The target was a bacterial peptidylprolyl isomerase.

Target sequence: MRASHILLEHKMKWPPSKQRHHRSQDDAERTMLEVRSRIVDGESFSDLAQTYSDCSSRSDGGDLGRFSHGQMVRKFSDAAFALEVGELSNLVHTEFGVHLILRTE

Starting binder sequence: QIYKENIVIPLKDGEFILIEAYVKSKKLLKRVRAYKEELRRLAEKGEISGDASLMMMYAFLQDNGVEFVAYDKEEGIKRLNQ

Computed backbone of the complex, before any changes:
């Protein structure tokens, strides 16, 4: 499959040496719910990834490329492979933070 | 015996992540090295992003019980120069 994501990092600093502004899990969840609502209402996933994502893939609209089931961390992989093509996930929690996932292939 | 393996994962705009993996056996070290090369090749061909490569390596190390620490570019450079 192919998917894009938006990541909001919180209390799990990864990589540890990268000192981001502190963000609680509740704040990350609240922000991501608003982002998700804006996507559902018609705003571009790619544009919101560029604005909000903590991952370097933000510059490519959050595109991760192609991957197989089990290559990503379990919670991400399980959520991504439950999506139909074009479907947007609910909030997905991993050790990196909270994600939104959009299946593109 | 514990083997230290450095894994450099390139990201956008000249950034990278250094993963220092602490591997408990030569058999597992060979698997870590093989996967490192596989992910490097896929990323070089543009089939996966640097973020995907990072998430995939993280999952592989966790799934195999390999302890590791990740560093951003600034700290990674310092550690590579040791």
């Amino acid at each position: 499959m192919r998917a894009s994501h938006i990541l909001l990092e919180h209390k799990m600093k990864w990589p540890p040496s990268k000192q981001r502004h502190h963000r609680s899990q509740d704040d990350a969840e609240r922000t991501m719910l608003e982002v998700r609502s804006r996507i559902v209402d018609g705003e571009s996933f790619s544009d919101l990834a560029q604005t909000y994502s903590d991952c370097s893939s933000r510059s490519d609209g959050g595109d991760l490329g192609r991957f197989s089931h089990g290559q990503m961390v379990r919670k991400f992989s399980d959520a991504a492979f439950a999506l139909e093509v074009g479907e947007l996930s609910n909030l997905v929690h991993t050790e990196f933070g909270v994600h939104l996932i959009l299946r593109t292939e | 015996q514990i083997y230290k393996e450095n894994i450099v994962i390139p990201l956008k705009d000249g950034e990278f992540i250094l993963i220092e993996a602490y591997v408990k056996s030569k058999k597992l070290l060979k698997r870590v090295r093989a996967y490192k090369e596989e992910l490097r090749r896929l990323a070089e061909k543009g089939e996966i992003s640097g973020d995907a490569s990072l998430m995939m390596m993280y999952a592989f190390l966790q799934d195999n019980g390999v302890e590791f620490v990740a560093y951003d570019k600034e700290e990674g450079i310092k550690r590579l120069n040791q």

All structures and outcomes described here were computed rather than measured, so each effect on binding is a prediction.

## Trial 1: positions 11 and 52

The binder mutations L to A at position 11 and A to R at position 52 had a strongly unfavorable predicted effect on binding. L11, in the first strand, had only grazed target S56, while A52, in the second helix, had rested against target L64. The mutant could not be placed reliably on the target. A long, charged arginine may not have fitted where a methyl group met a leucine, although the two mutations were not separated.

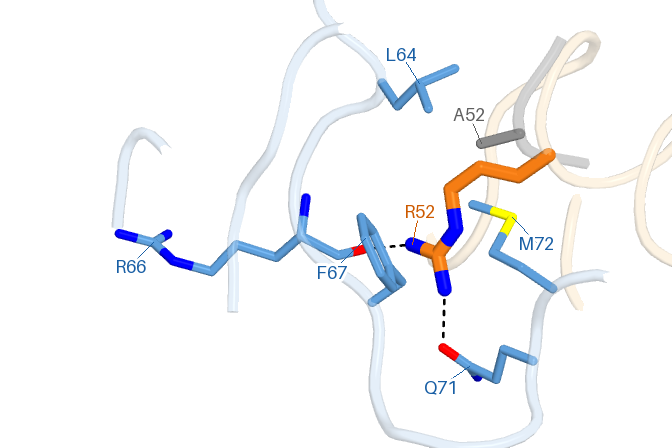
The mutation A to R at position 52 near target L64, R66, F67, Q71 and M72, with the old side chain gray, the new one orange and target residues blue. In every panel, a dashed line is a polar contact in that particular model; some don't hold up in repeat predictions, and the text doesn't count them.

## Trial 2: positions 56 and 72

Placing M to R at position 56 and D to N at position 72 in the starting design seemed highly unfavorable to predicted binding. Binder M56, in the second helix, had packed against target F67, Q71 and M72, and loop residue D72 had lain against target K18. No dependable complex emerged. A charge on that largely nonpolar patch was a plausible cause, though N72 may have contributed.

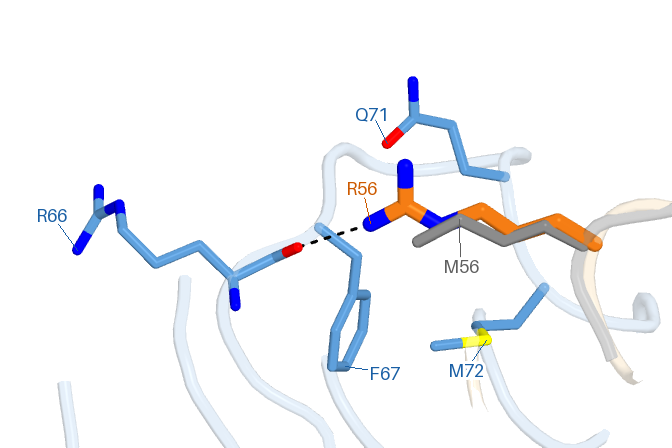
The mutation M to R at position 56, with target R66, F67, Q71 and M72.

## Trial 3: positions 47 and 53

Together, E to L at position 47 and S to A at position 53 left the modelled binding neither appreciably tighter nor looser. Binder loop residue 47 kept its backbone hydrogen bond to the backbone of target R66, an interaction that needs no particular side chain. Helix position 53 made no lasting contact as either residue. The starting design was retained.

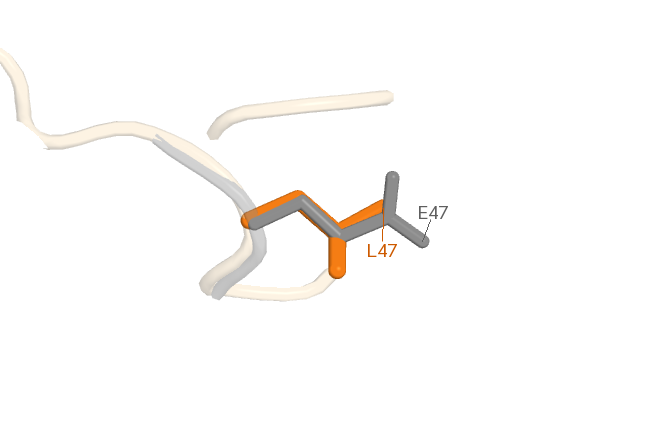
The mutation E to L at position 47, with no target residue near enough to be drawn.

## Trial 4: positions 11 and 51

Relative to the starting design, L to G at position 11 with D to N at position 51 gave a far poorer predicted binder. Binder D51, in the second helix, had packed against target C55 and S57 and hydrogen bonded to the side chains and backbone of S56 and S57. The mutant's placement was uncertain. Asparagine lacks the charge that suits such a cluster of hydrogen bond donors, but glycine could also have destabilized the first strand.

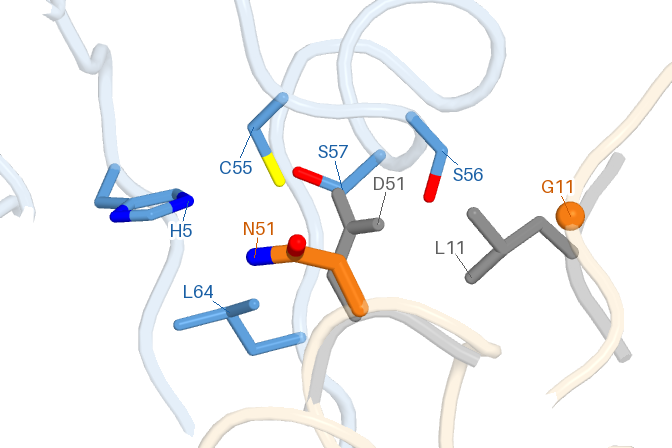
The mutations D to N at position 51 and L to G at position 11, with target H5, C55, S56, S57 and L64.

## Trial 5: positions 56 and 62

Following M to Q at position 56 and Q to W at position 62, the binder was expected to bind much less tightly. No credible arrangement of the chains was found. Glutamine put a polar amide in place of the methionine that had packed on target F67, Q71 and M72, while tryptophan replaced a helix residue that had hydrogen bonded to target E95. Either could have been responsible.

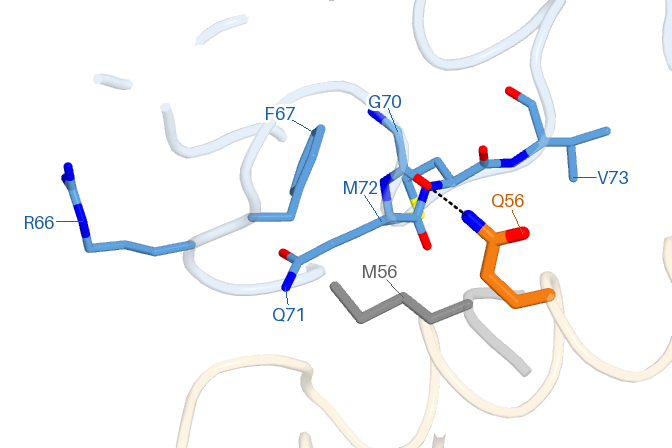
The mutation M to Q at position 56, with target R66, F67, G70, Q71, M72 and V73.

## Trial 6: positions 48 and 51

Carrying I to T at position 48 and D to E at position 51, the modelled complex appeared far less stable. Binder loop residue I48 had only brushed target L64, G65 and R66, and the mutant had no well-defined position on the target. Glutamate kept the charge of D51 but added a methylene, perhaps overreaching target S56 and S57. The share of T48 was unknown.

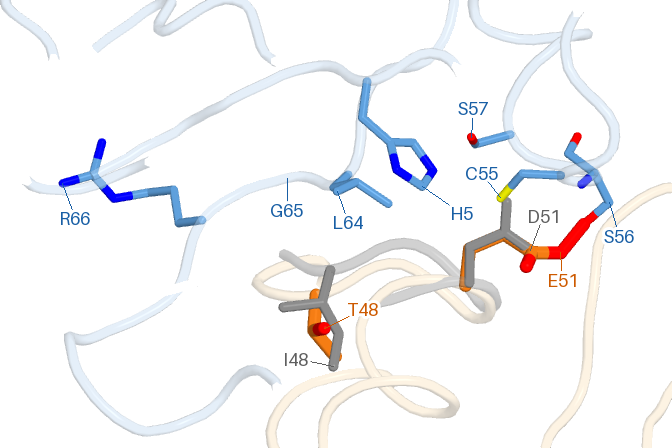
The mutations D to E at position 51 and I to T at position 48, with target H5, C55, S56, S57, L64, G65 and R66.

## Trial 7: positions 51 and 59

For D to T at position 51 with A to L at position 59, the computed effect on binding was strongly unfavorable. The complex again could not be modelled with confidence. Threonine, uncharged and branched, probably could not reproduce the hydrogen bonds of binder D51. Leucine also added bulk where A59, in the same helix, had sat against target M72 and V73, so the cause was ambiguous.

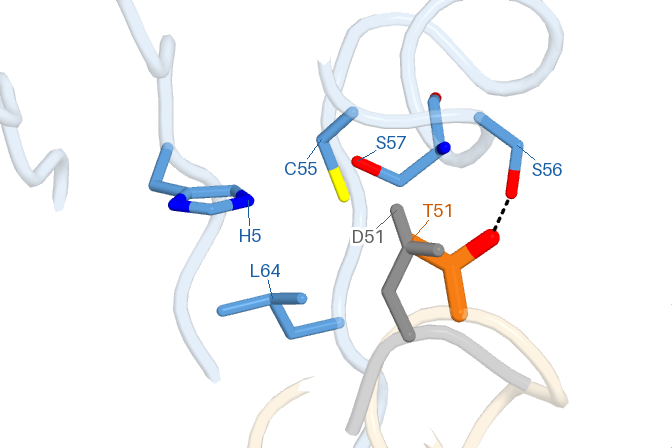
The mutation D to T at position 51, with target H5, C55, S56, S57 and L64.

## Trial 8: position 58

The mutation Y to H at position 58 seemed inconsequential for predicted binding. In the binder's second helix, tyrosine had packed against target W14, V73, E95 and F96, and histidine kept these contacts except for V73. A smaller aromatic ring apparently served about as well. The starting design remained the best design so far.

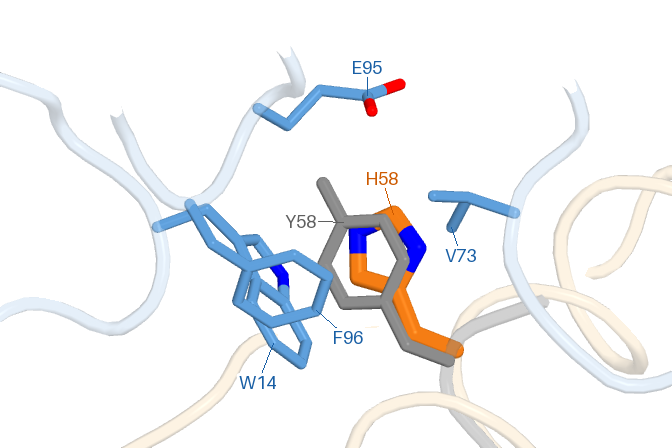
The mutation Y to H at position 58, with target W14, V73, E95 and F96.

## Trial 9: position 72

The mutation D to R at position 72 likely made a tighter binder, according to the prediction. Whereas aspartate in this loop had touched target K18, arginine formed a salt bridge with target E9 and packed against W14, S17 and R20. Its reach and positive charge apparently outweighed the nearby like charge of R20. Binder D51 also gained a hydrogen bond to target H5. This became the best design so far.

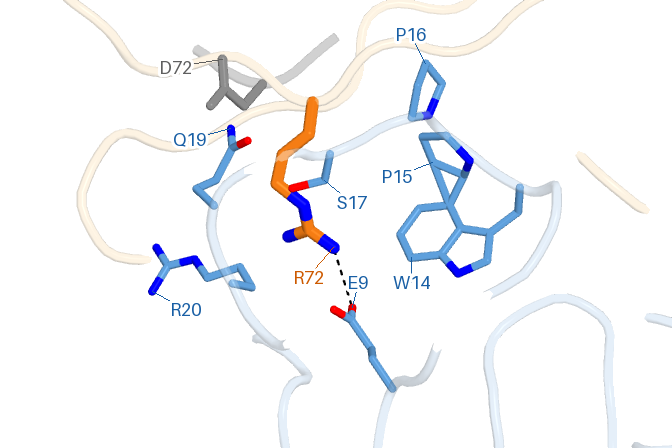
The mutation D to R at position 72, with target E9, W14, P15, P16, S17, Q19 and R20.

## Trial 10: position 51

Relative to the best design so far, D to N at position 51 produced a much poorer predicted binder. The aspartate had hydrogen bonded to target H5, S56 and S57, and with asparagine no reliable complex was obtained. Here the mutation stood alone and barely altered side chain size, which suggested that the site depended on the carboxylate itself.

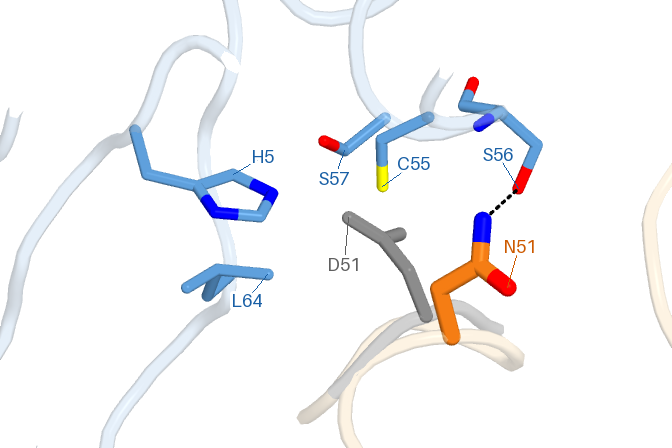
The mutation D to N at position 51, with target H5, C55, S56, S57 and L64.

## Trial 11: position 52

After A to F at position 52, the binder was predicted to hold the target far less tightly. The contact of binder A52 with target L64 gave way to an uncertain placement of the whole binder. Phenylalanine is nonpolar, so size was the likelier problem, a reading that also fitted the arginine of trial 1.

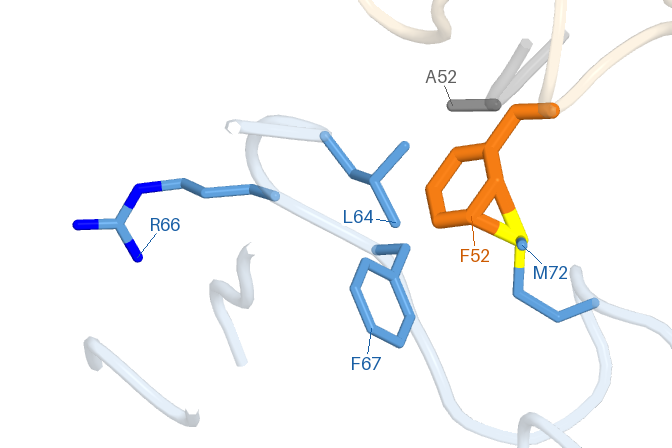
The mutation A to F at position 52, with target L64, R66, F67 and M72.

## Trial 12: positions 11 and 58

With L to Q at position 11 and Y to H at position 58, the computed complex appeared more stable than the best design so far. Binder Q11 packed against target S56 and hydrogen bonded to it, which a leucine side chain could not do. H58 kept the tyrosine's contacts with target V73, E95 and F96 and added W14. Elsewhere, binder F68 met target W14, R72 approached the like charge of target K13, and Q62 lost its bond to target E95.

The neutral result of trial 8 hinted that Q11 mattered more, but that trial lacked R72 and Q11 was never tested alone. Both mutations were carried forward.

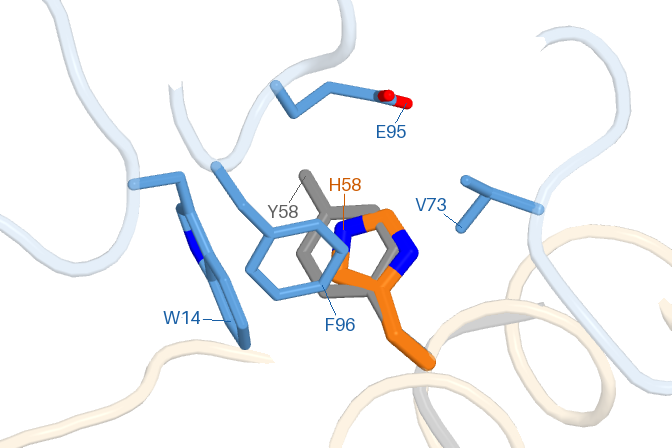
The mutation Y to H at position 58, with target W14, V73, E95 and F96.

## Trial 13: position 63

The predicted effect of D to G at position 63 on binding was unfavorable. Binder D63 had made only marginal contact with target G70, and glycine made no steady contact. However, binder D51 lost a hydrogen bond to target S56, and H58 lost its packing on target E95. Glycine may have loosened the second helix, which carried all these binder residues.

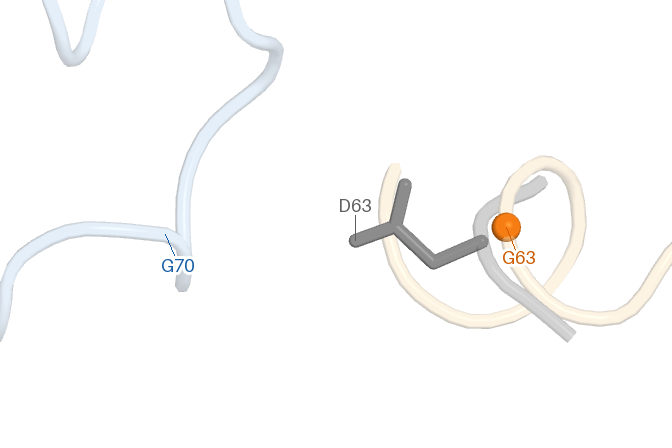
The mutation D to G at position 63, with target G70.

## Trial 14: positions 12 and 70

Introduced into the best design so far, K to L at position 12 and A to D at position 70 seemed favorable to modelled binding. In the first strand, L12 packed against target S56 and S59, giving up the lysine's hydrogen bond to S59 and salt bridge with D60. In the third strand, D70 lost the alanine's contacts with target W14 and P15.

Binder S49 gained packing on target S57 and Q62 regained its bond to E95, while binder L54 and H58 left target W14 and H58 also left V73. These contacts did not clearly explain the gain, and neither mutation was isolated. Both were kept.

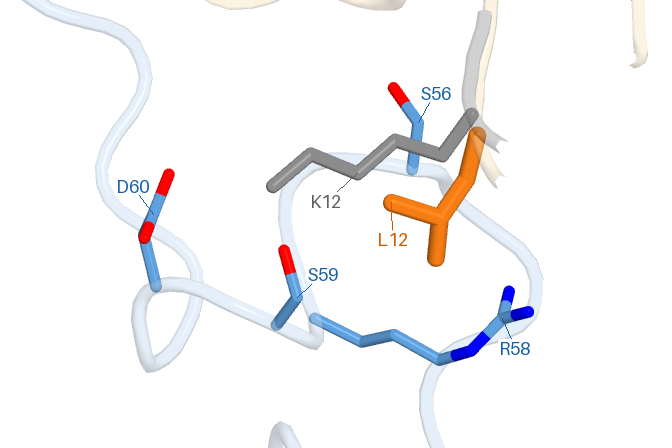
The mutation K to L at position 12, with target S56, R58, S59 and D60.

## Trial 15: position 12

The mutation L to Y at position 12 likely loosened binding in the model. Tyrosine kept contact with target S56, lost S59, packed on C55 and R58, and hydrogen bonded to R58. The new interactions did not account for the decline, though the larger ring may have fitted less comfortably than leucine.

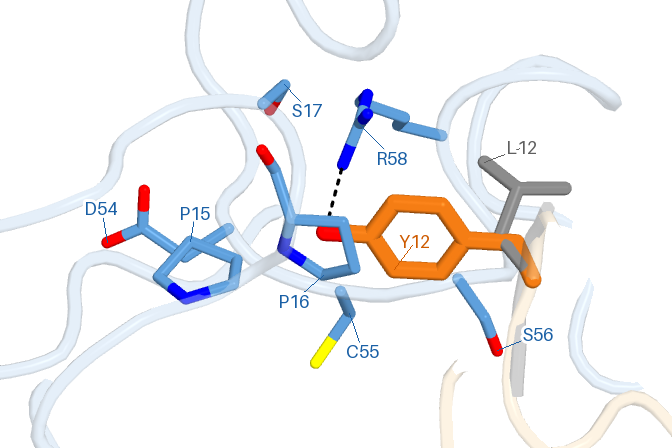
The mutation L to Y at position 12, with target P15, P16, S17, D54, C55, S56 and R58.

## Trial 16: positions 48 and 71

Combining I to D at position 48 with Y to L at position 71 yielded a far poorer predicted binder than the best design so far. Binder D48 only skimmed target L64 and R66, and L71, in the third strand, grazed W14 where tyrosine had made no steady contact. Binder S49 lost its backbone hydrogen bond to target L64, and Q11 its packing on S56. New contacts, binder R72 on target R20 and a salt bridge from binder E75 to target K18, did not compensate. Either mutation might have disturbed the binder's own packing.

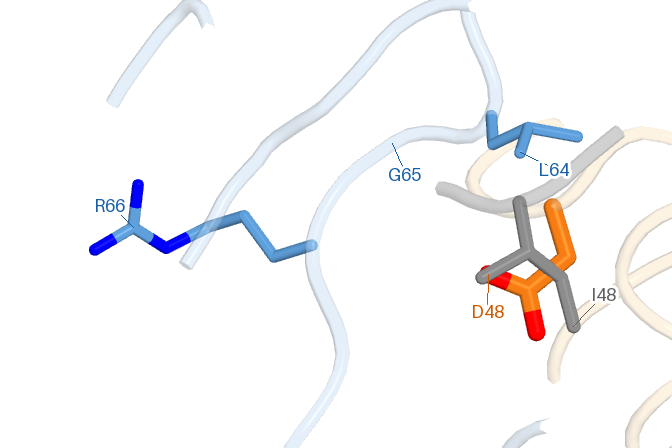
The mutation I to D at position 48, with target L64, G65 and R66.

## Trial 17: position 48

Following I to V at position 48, the binder was expected to bind less tightly. Valine retained only a faint contact with target L64, and the adjacent binder S49 lost both its backbone hydrogen bond to L64 and its packing on S57. Since that bond had also vanished with D48, isoleucine probably helped hold the loop in position.

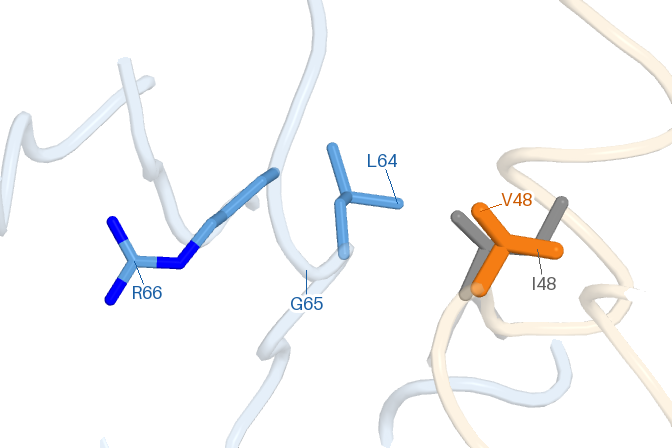
The mutation I to V at position 48, with target L64, G65 and R66.

## Trial 18: positions 59 and 70

Bearing A to L at position 59 and D to E at position 70, the predicted complex appeared much less stable than the best design so far. Binder L59 packed on target Q71 and M72 rather than M72 and V73. Binder E70 formed a salt bridge with target K13, and S49 gained packing on target L64. Leucine, also present in trial 7, may have crowded the helix against the target, but it was never tested alone.

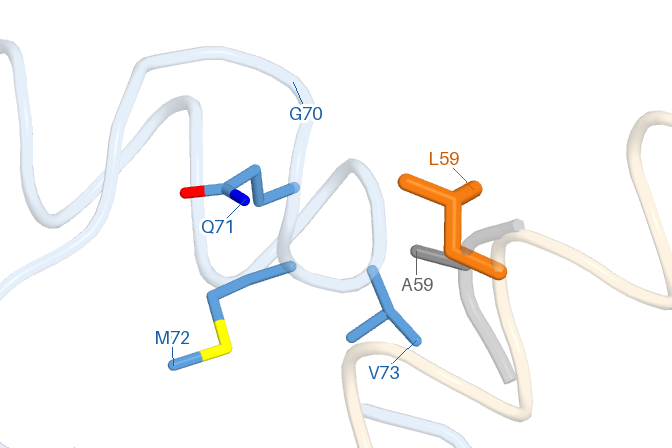
The mutation A to L at position 59, with target G70, Q71, M72 and V73.

## The final design

The best design overall came from trial 14 and differed from the start by Q11, L12, H58, D70 and R72. Its predicted binding was far better, and its interface was modelled with confidence.

Final binder sequence: QIYKENIVIPQLDGEFILIEAYVKSKKLLKRVRAYKEELRRLAEKGEISGDASLMMMHAFLQDNGVEFVDYRKEEGIKRLNQ

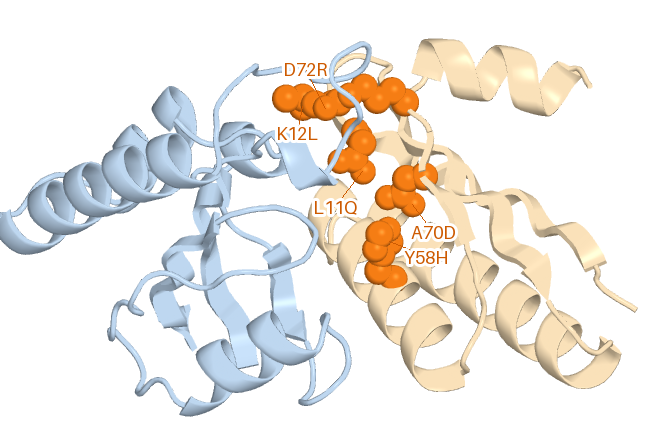
The whole final complex, with the target pale blue, the binder pale orange and side chains that differ from the start as orange spheres.

## What the predictions favored

The binder's second helix carried most of the interface. The predictions favored aspartate at position 51, hydrogen bonded to target H5, S56 and S57, and nonpolar side chains beside it: L54, M55 and M56 covered a surface formed by target L64, F67, M72, F76 and F96. Small residues suited position 52, against target L64, and probably position 59, against M72 and V73. Position 58 accepted tyrosine or histidine, and in the final design binder H58 and Q62 hydrogen bonded to target E95.

Around the helix, the predictions favored arginine at position 72, paired with target E9, and isoleucine at position 48, beside the backbone bond from binder S49 to target L64. Glutamine at position 11 and leucine at position 12 suited the region around target S56, although each was gained in a double mutant.

The clearest changes to avoid were replacing D51, enlarging A52, shortening I48, and placing glycine at position 63 or tyrosine at position 12. Polar residues at position 56 and leucine at position 59 were also disfavored, on the weaker evidence of paired mutations.